# Substitutions in a minibinder against a bacterial DUF695 domain-containing protein

Target, a bacterial DUF695 domain-containing protein (possibly a single domain of it): MQKRYEIFADYHQFYLWDHGAMPDAALDYSEDDLRRRVKTAPFLVVIQPERNMSVPVELDILDGPPDEALDLWDHVVEASLDLPSGRLEIHECTGGSIDILSVAPATYRVRACFGGLGTLTDDRLDGEDHYRLVLWPAPAAPLAVIKQFAGAR

Starting binder: MKTVKVKDPEVVDNPFIQSLEDAGLIEDIEIIYDEDDNIKSVKVTLSSGIELFFPVEEKDGEYYLNGLRIK

A model of the two together, with the target as the first chain:
Amino acid sequence: MQKRYEIFADYHQFYLWDHGAMPDAALDYSEDDLRRRVKTAPFLVVIQPERNMSVPVELDILDGPPDEALDLWDHVVEASLDLPSGRLEIHECTGGSIDILSVAPATYRVRACFGGLGTLTDDRLDGEDHYRLVLWPAPAAPLAVIKQFAGAR
Amino acid sequence: MKTVKVKDPEVVDNPFIQSLEDAGLIEDIEIIYDEDDNIKSVKVTLSSGIELFFPVEEKDGEYYLNGLRIK
Repeated sequence: MQKRYEIFADYHQFYLWDHGAMPDAALDYSEDDLRRRVKTAPFLVVIQPERNMSVPVELDILDGPPDEALDLWDHVVEASLDLPSGRLEIHECTGGSIDILSVAPATYRVRACFGGLGTLTDDRLDGEDHYRLVLWPAPAAPLAVIKQFAGAR
Repeated sequence: MKTVKVKDPEVVDNPFIQSLEDAGLIEDIEIIYDEDDNIKSVKVTLSSGIELFFPVEEKDGEYYLNGLRIK
């Protein structure tokens, strides 16, 4: 399954969560959370785009891990997301629900890929930053930064 | 472009910013103006040097940060 969205990343965030769980996204952030650009909570993964603007996001749901080359991306993080309701919701911080997708109820690995991070203007309101989220069924694993962007955040 | 320090962070009333403030992470909050003295954005600088930029929208003579009136 493949979806493409334009997401207004209000307060530098948008959410993937289990619709049935209705998790609370009002989290306590650390500087390490901001550097990782991904934060997790029960039934919730927070994606943290570089621009607080409408950004292009591709969402892929696969049967197994992607074979995509990491060289195309500046920053890559893997997290886990429990979807016991089988209802994956994509949600803006302040703007509401973007989509609700029916998926097999399971634990999913989430690979969040961040591209174009070096293309932003000095005020970070404009740029060619773009994002890909890949989900596949897999046992839960700790959040892992696969590739860290070397530039400023 | 010119900036003005925000004297009172309560002008930017949002749970994400409040979380950073409650954790003692915020070093500075600045209002960034365009060439015509209109508010363009708010810049939040953290103790580590992390900089977060928030666009400001003008509507009917009022300024809004992500839907919250700030001026």

Every structure and binding outcome here comes from computation, not from measurement.

## F16I/L20F

F16I/L20F, in the binder's first helix, is predicted to be harmful relative to the starting design. Phe16 lies against the target's Tyr11, Tyr29 and Leu34, whereas Ile16 keeps only Tyr11. Phe20 settles onto Tyr29 and Leu34, which Leu20 only grazes, but the pair is still a net loss. The starting sequence remains the working design.

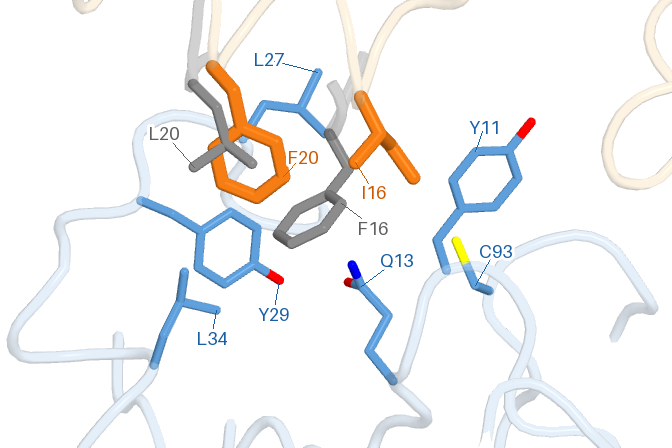
F16I/L20F near target Tyr11, Tyr29 and Leu34, with old side chains gray, new ones orange and target residues blue. Throughout, dashed lines are the polar contacts of just the one model drawn; only those that persist from model to model count as bonds in the text.

## N66V

The loop substitution N66V is predicted to be neutral. Asn66 hydrogen-bonds to the target's Asp10 and Asn52. Val66 gives up these bonds, but stays against target Tyr11 and forms a backbone hydrogen bond to it, so the changes may offset each other. The working design keeps Asn66.

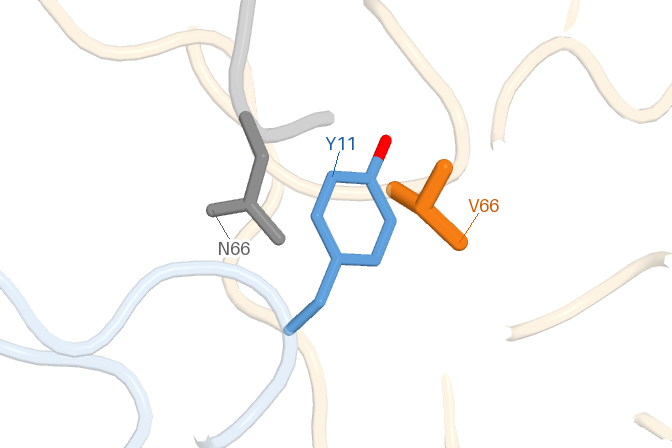
N66V beside target Tyr11, with the old binder overlaid on the new pose.

## F53R/Y64F

Together, F53R/Y64F is predicted to be beneficial. In the binder's fourth strand, Phe53 rests on target Asp123 and Arg124. Arg53 preserves the backbone hydrogen bond to target His12, lies along Asp123 and Leu125, and hydrogen-bonds to the Asp123 backbone. A positive side chain plausibly suits this aspartate-rich loop. Binder position 64 has no persistent target contact with either ring, but its share of the gain cannot be separated. Both substitutions enter the working design.

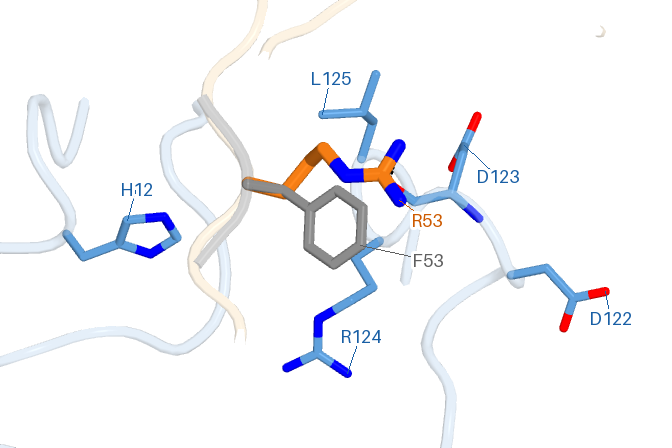
F53R beside target His12, Asp123, Arg124 and Leu125.

## L68K

L68K is predicted to be helpful. Leu68, in the binder's seventh strand, only brushes target Tyr11, and Lys68 makes no lasting target contact, so the contacts do not explain the gain. Lysine may simply suit an exposed site better than leucine does. It is carried forward.

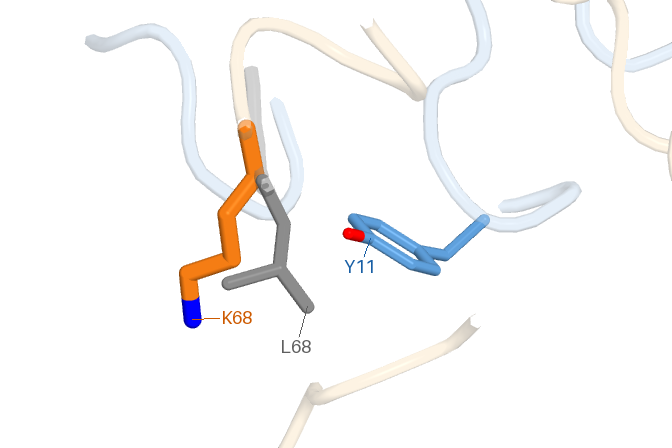
L68K near target Tyr11.

## F16I

On its own, F16I is predicted to be strongly deleterious. In the working design, Phe16 touches target Tyr29 and Leu34; Ile16 touches Tyr11 and Tyr29 instead. Farther away, binder Glu51 leaves target Arg124 and binder Leu52 leaves target His12. Isoleucine branches close to the backbone and may sit awkwardly in this helix, disturbing the wider interface. Phe16 stays.

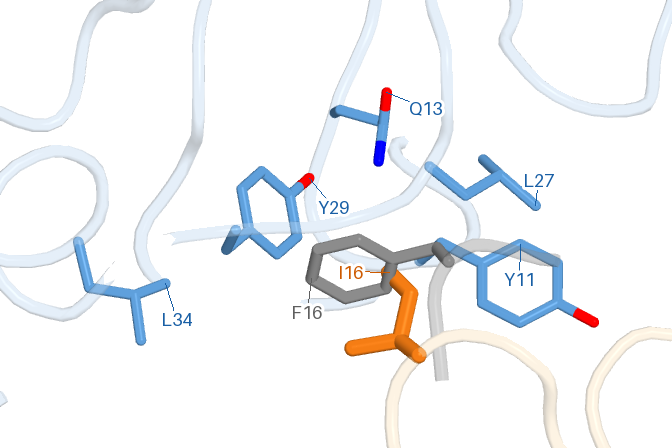
F16I among target Tyr11, Tyr29 and Leu34.

## F16M

At the same position, F16M is predicted to be beneficial. Met16 retains target Tyr29 and lets go of Leu34, while its neighbors make new contacts: binder Val12 meets target Tyr11, binder Asn14 hydrogen-bonds to target Gln13, and binder Pro15 meets target Ala26. A flexible, unbranched, nonpolar side chain may let this whole stretch settle against the target. Met16 joins the working design.

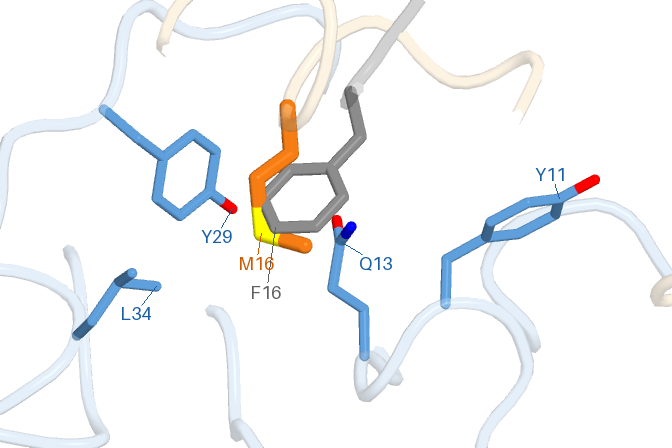
F16M near target Tyr11, Gln13, Tyr29 and Leu34.

## S19Q

S19Q, also in the first helix, is predicted to be very harmful. Ser19 sits against target Asp28 and hydrogen-bonds to the backbone of Tyr29. Gln19 touches Leu27 and Asp28 but loses that bond, probably because it is too long to take serine's place. Binder Val12 and Asn14 also come away from target Tyr11. The substitution is dropped.

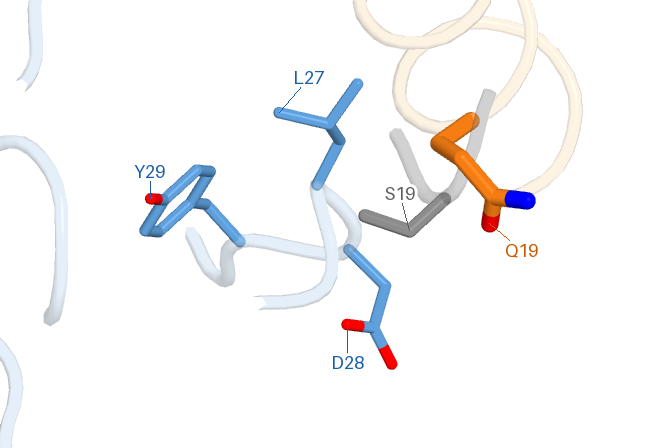
S19Q beside target Leu27, Asp28 and Tyr29.

## V12P

In the loop before that helix, V12P is predicted to be highly deleterious. Both valine and proline touch target Tyr11, and binder Asp13 even gains a backbone hydrogen bond to it, so the contacts offer no clear cause. Proline may restrict the loop unfavorably. Val12 is retained.

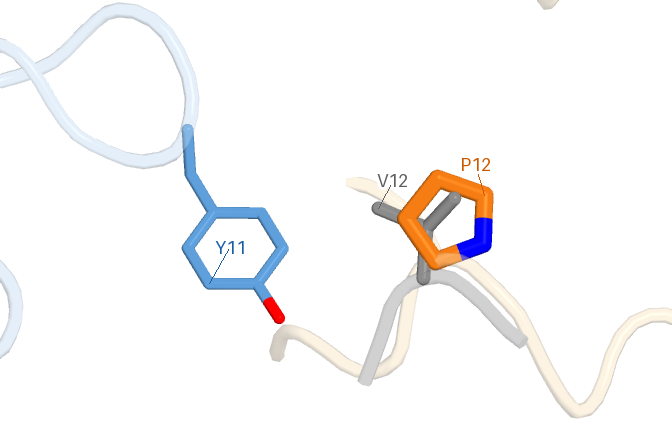
V12P against target Tyr11.

## I50Y

The fourth-strand substitution I50Y is predicted to be severely harmful. Ile50 nestles among target Glu31, Leu34, Arg35 and Arg153. Tyr50 adds hydrogen bonds to Arg153 and the Leu34 backbone, but loses Glu31 and Arg35. A compact aliphatic group seems to fit against the target's helix better than a long ring does, even one that makes hydrogen bonds. The working design is unchanged.

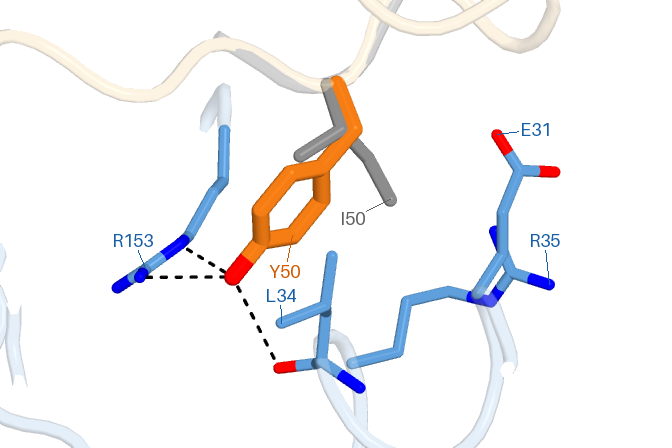
I50Y among target Glu31, Leu34, Arg35 and Arg153.

## L65N

L65N is predicted to be deleterious by a wide margin. From the binder's sixth strand, Leu65 covers target Tyr11. Asn65 abandons that contact for a hydrogen bond to target Asp10, and binder Val12 loses Tyr11 too. The new bond is probably poor compensation for hydrophobic cover on the aromatic ring. Leu65 stays.

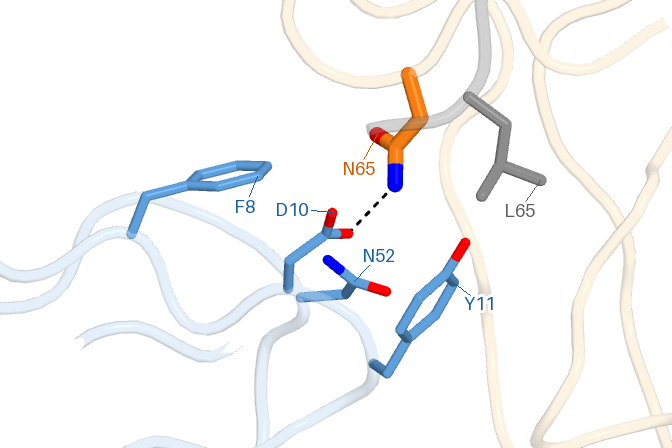
L65N near target Asp10 and Tyr11.

## R53Q/F54L

The adjacent pair R53Q/F54L is predicted to be very harmful. Gln53 keeps arginine's contacts with target His12, Asp123 and Leu125 and hydrogen-bonds to the Asp123 backbone, but carries no charge. Phe54 spans target Tyr11 and His12, whereas Leu54 reaches only Tyr11. The lost charge, the lost ring or both could be responsible. Neither substitution is kept.

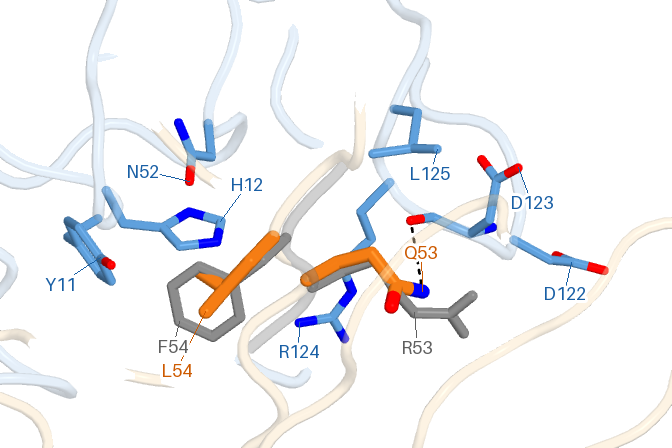
R53Q/F54L near target Tyr11, His12, Asp123 and Leu125.

## L25M/F54R

L25M/F54R is predicted to be strongly deleterious. In a binder loop, Met25 touches target Glu31 just as Leu25 does. Arg54 forms a salt bridge with target Asp10, hydrogen-bonds to Tyr11 and touches Asn52, yet it loses His12, as Leu54 does. This suggests a preference for a ring across Tyr11 and His12, although position 54 changes alone in neither design. The pair is set aside.

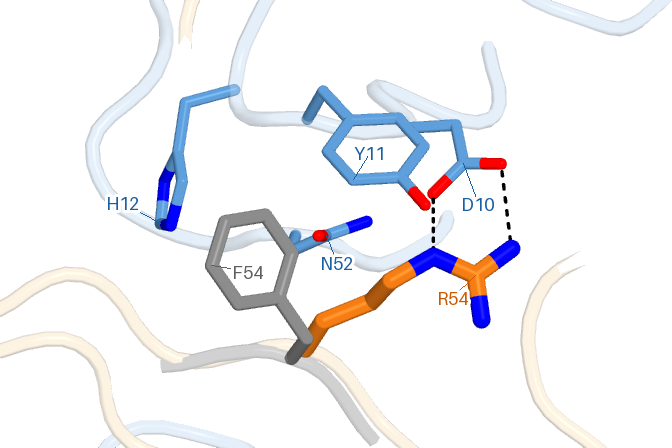
F54R among target Asp10, Tyr11, His12 and Asn52.

## L46F

In the binder's third strand, L46F is predicted to be highly harmful. Leu46 leans on target Glu31, while Phe46 contacts Leu34 instead. Binder Ser19 also loses its packing against target Asp28. The bulkier ring may alter how the binder seats against the target's helix. The working design keeps leucine.

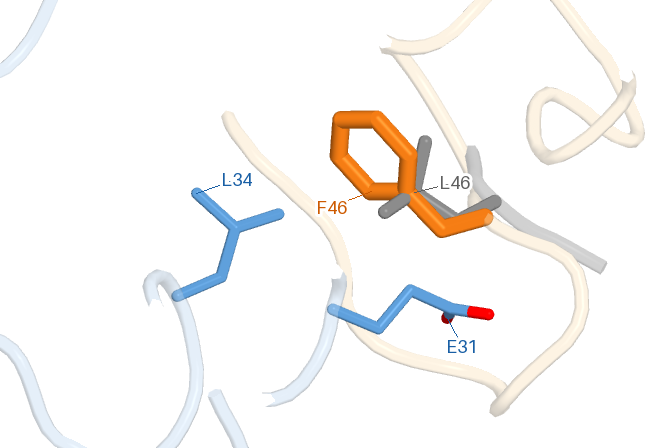
L46F beside target Glu31 and Leu34.

## S19I/L52M

S19I/L52M is predicted to be severely deleterious. Ile19 touches target Leu27 and Asp28 but has no hydroxyl for the Tyr29 backbone. Met52, in the fourth strand, keeps leucine's contact with target His12 and adds Leu34. The missing hydrogen bond echoes S19Q and is a plausible cause, though Met52 may contribute. Both are discarded.

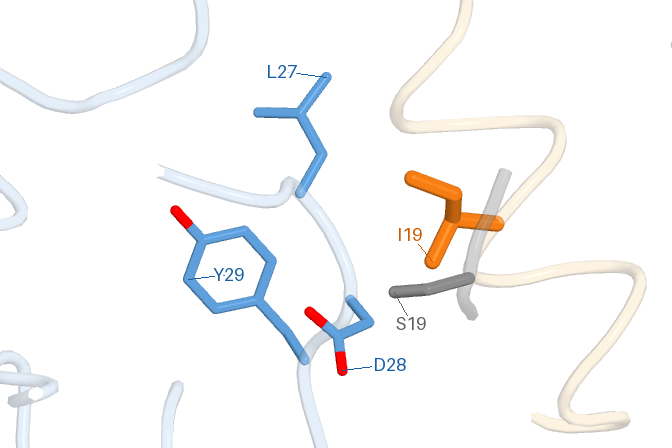
S19I beside target Leu27, Asp28 and Tyr29.

## N14S

Just ahead of the first helix, N14S is predicted to be harmful. Asn14 touches target Tyr11 and hydrogen-bonds to Gln13. Ser14 retains Tyr11 but not the bond, presumably because it is too short to reach. Asn14 remains in the working design.

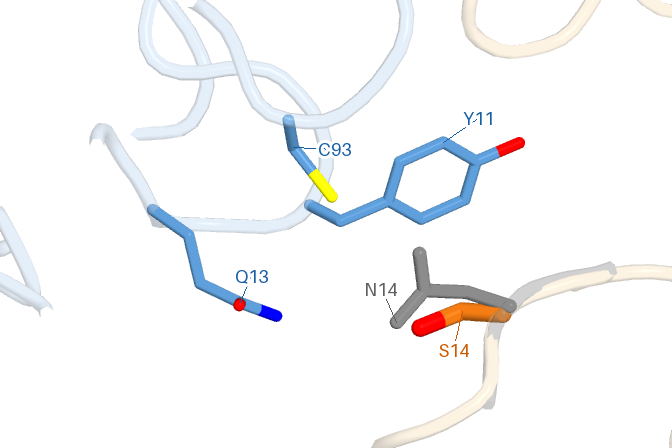
N14S near target Tyr11 and Gln13.

## I50M/P55M

Combining I50M/P55M is predicted to be very harmful. Met50 holds on to target Glu31, Leu34 and Arg35 but loses Arg153. Farther along the strand, Pro55 fits against target Asn52, Met53 and Leu125, of which the new methionine touches only Met53. Both sites exchange a compact shape for a flexible chain and lose contacts, so either could be the cause. Neither is adopted.

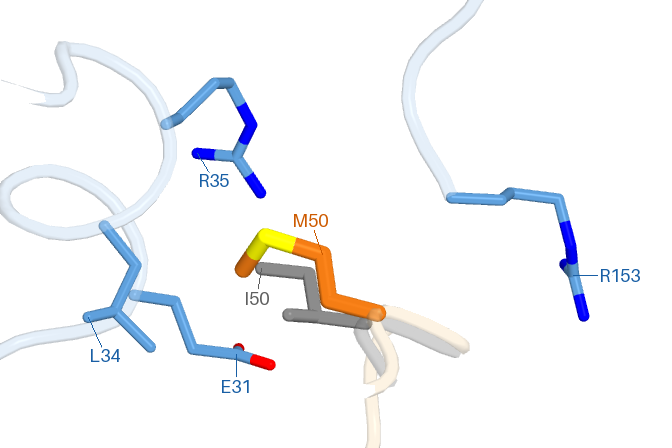
I50M among target Glu31, Leu34, Arg35 and Arg153.

## S19V

S19V is predicted to be strongly deleterious. Val19 still touches target Asp28, but the hydrogen bond to the Tyr29 backbone disappears. Glutamine, isoleucine and now the smaller valine all lose this bond, which points to serine's short hydroxyl as the useful feature. Ser19 stays.

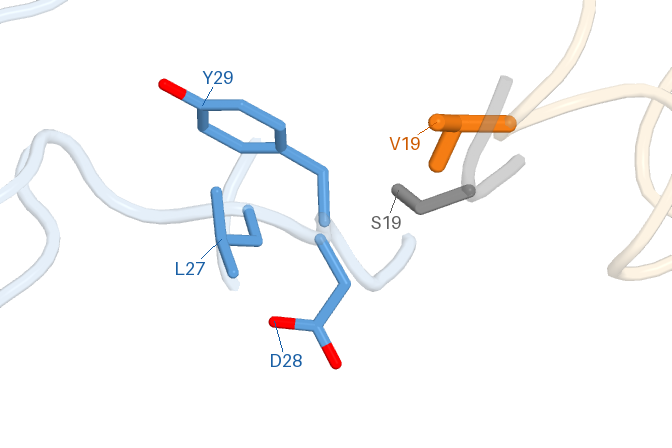
S19V beside target Leu27, Asp28 and Tyr29.

## M16R

M16R is predicted to be harmful to a large degree. Arg16 leaves target Tyr29, where methionine rests, for Tyr11 and Leu27. The contacts that binder Val12, Asn14 and Pro15 gained with Met16 vanish. Arginine is flexible too, so its charge and length are the likely problems among these nonpolar side chains. Met16 is retained.

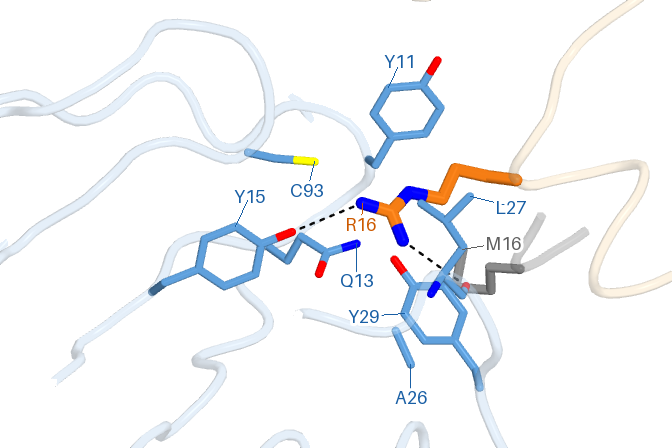
M16R near target Tyr11, Leu27 and Tyr29, with the old binder overlaid on the new pose.

## L46H

L46H is predicted to be highly deleterious. His46 keeps leucine's contact with target Glu31, adds Leu34 and hydrogen-bonds to the Tyr29 backbone. However, binder Val12 and Asn14 lose target Tyr11, and Asn14 loses its bond to Gln13. As with Phe46, a ring here may unsettle the interface elsewhere. The working design is unchanged.

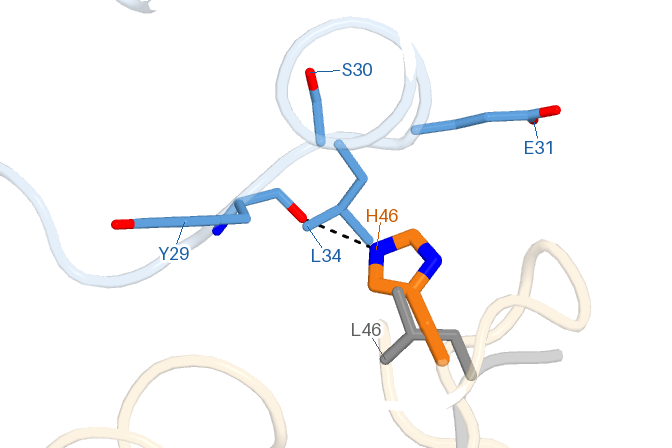
L46H near target Tyr29, Glu31 and Leu34.

## The resulting design

The best design carries F16M/F53R/Y64F/L68K. It is predicted to be a large improvement on the start, and its interface is modelled with confidence.

Final binder: MKTVKVKDPEVVDNPMIQSLEDAGLIEDIEIIYDEDDNIKSVKVTLSSGIELRFPVEEKDGEYFLNGKRIK

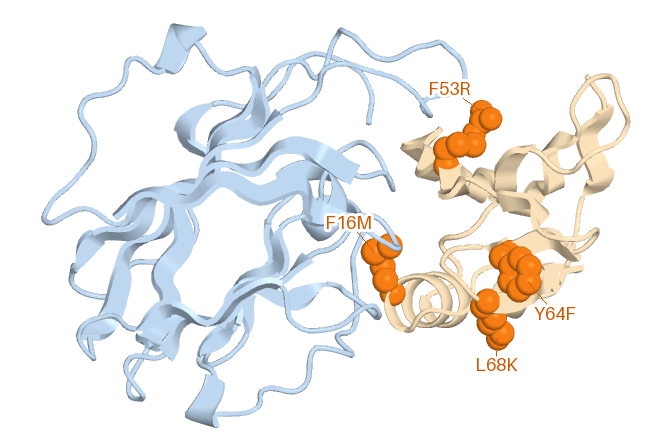
The final complex, with the target pale blue, the binder pale orange and side chains that differ from the start as orange spheres.

## What this target wants from a binder

Around target Tyr11 and His12, the predictions favor hydrophobic cover from binder Val12, Leu65 and probably Leu52 and Phe54, with Asn14 reaching target Gln13. Binder position 66 tolerates asparagine or valine.

Against target Tyr29, they favor methionine at binder position 16, ahead of phenylalanine and far ahead of isoleucine or arginine, and serine at position 19 to bond with the target backbone. At the target's Glu31 to Arg35 helix, they favor aliphatic Leu46 and Ile50 over rings, with binder Ser48 hydrogen-bonding to Glu31.

Near target Asp123 and Leu125, the favored design offers positive Lys40 and Arg53 beside compact Pro55, although none of these is tested alone. Away from steady target contact, lysine is preferred to leucine at binder position 68.

The predictions disfavor proline at binder position 12, a shorter side chain at 14, and the larger replacements tried for Ser19. They also warn against trading close nonpolar packing for polar contacts: designs with Tyr50, Asn65, Arg54 or His46 all gain hydrogen bonds, yet all are predicted to fare much worse.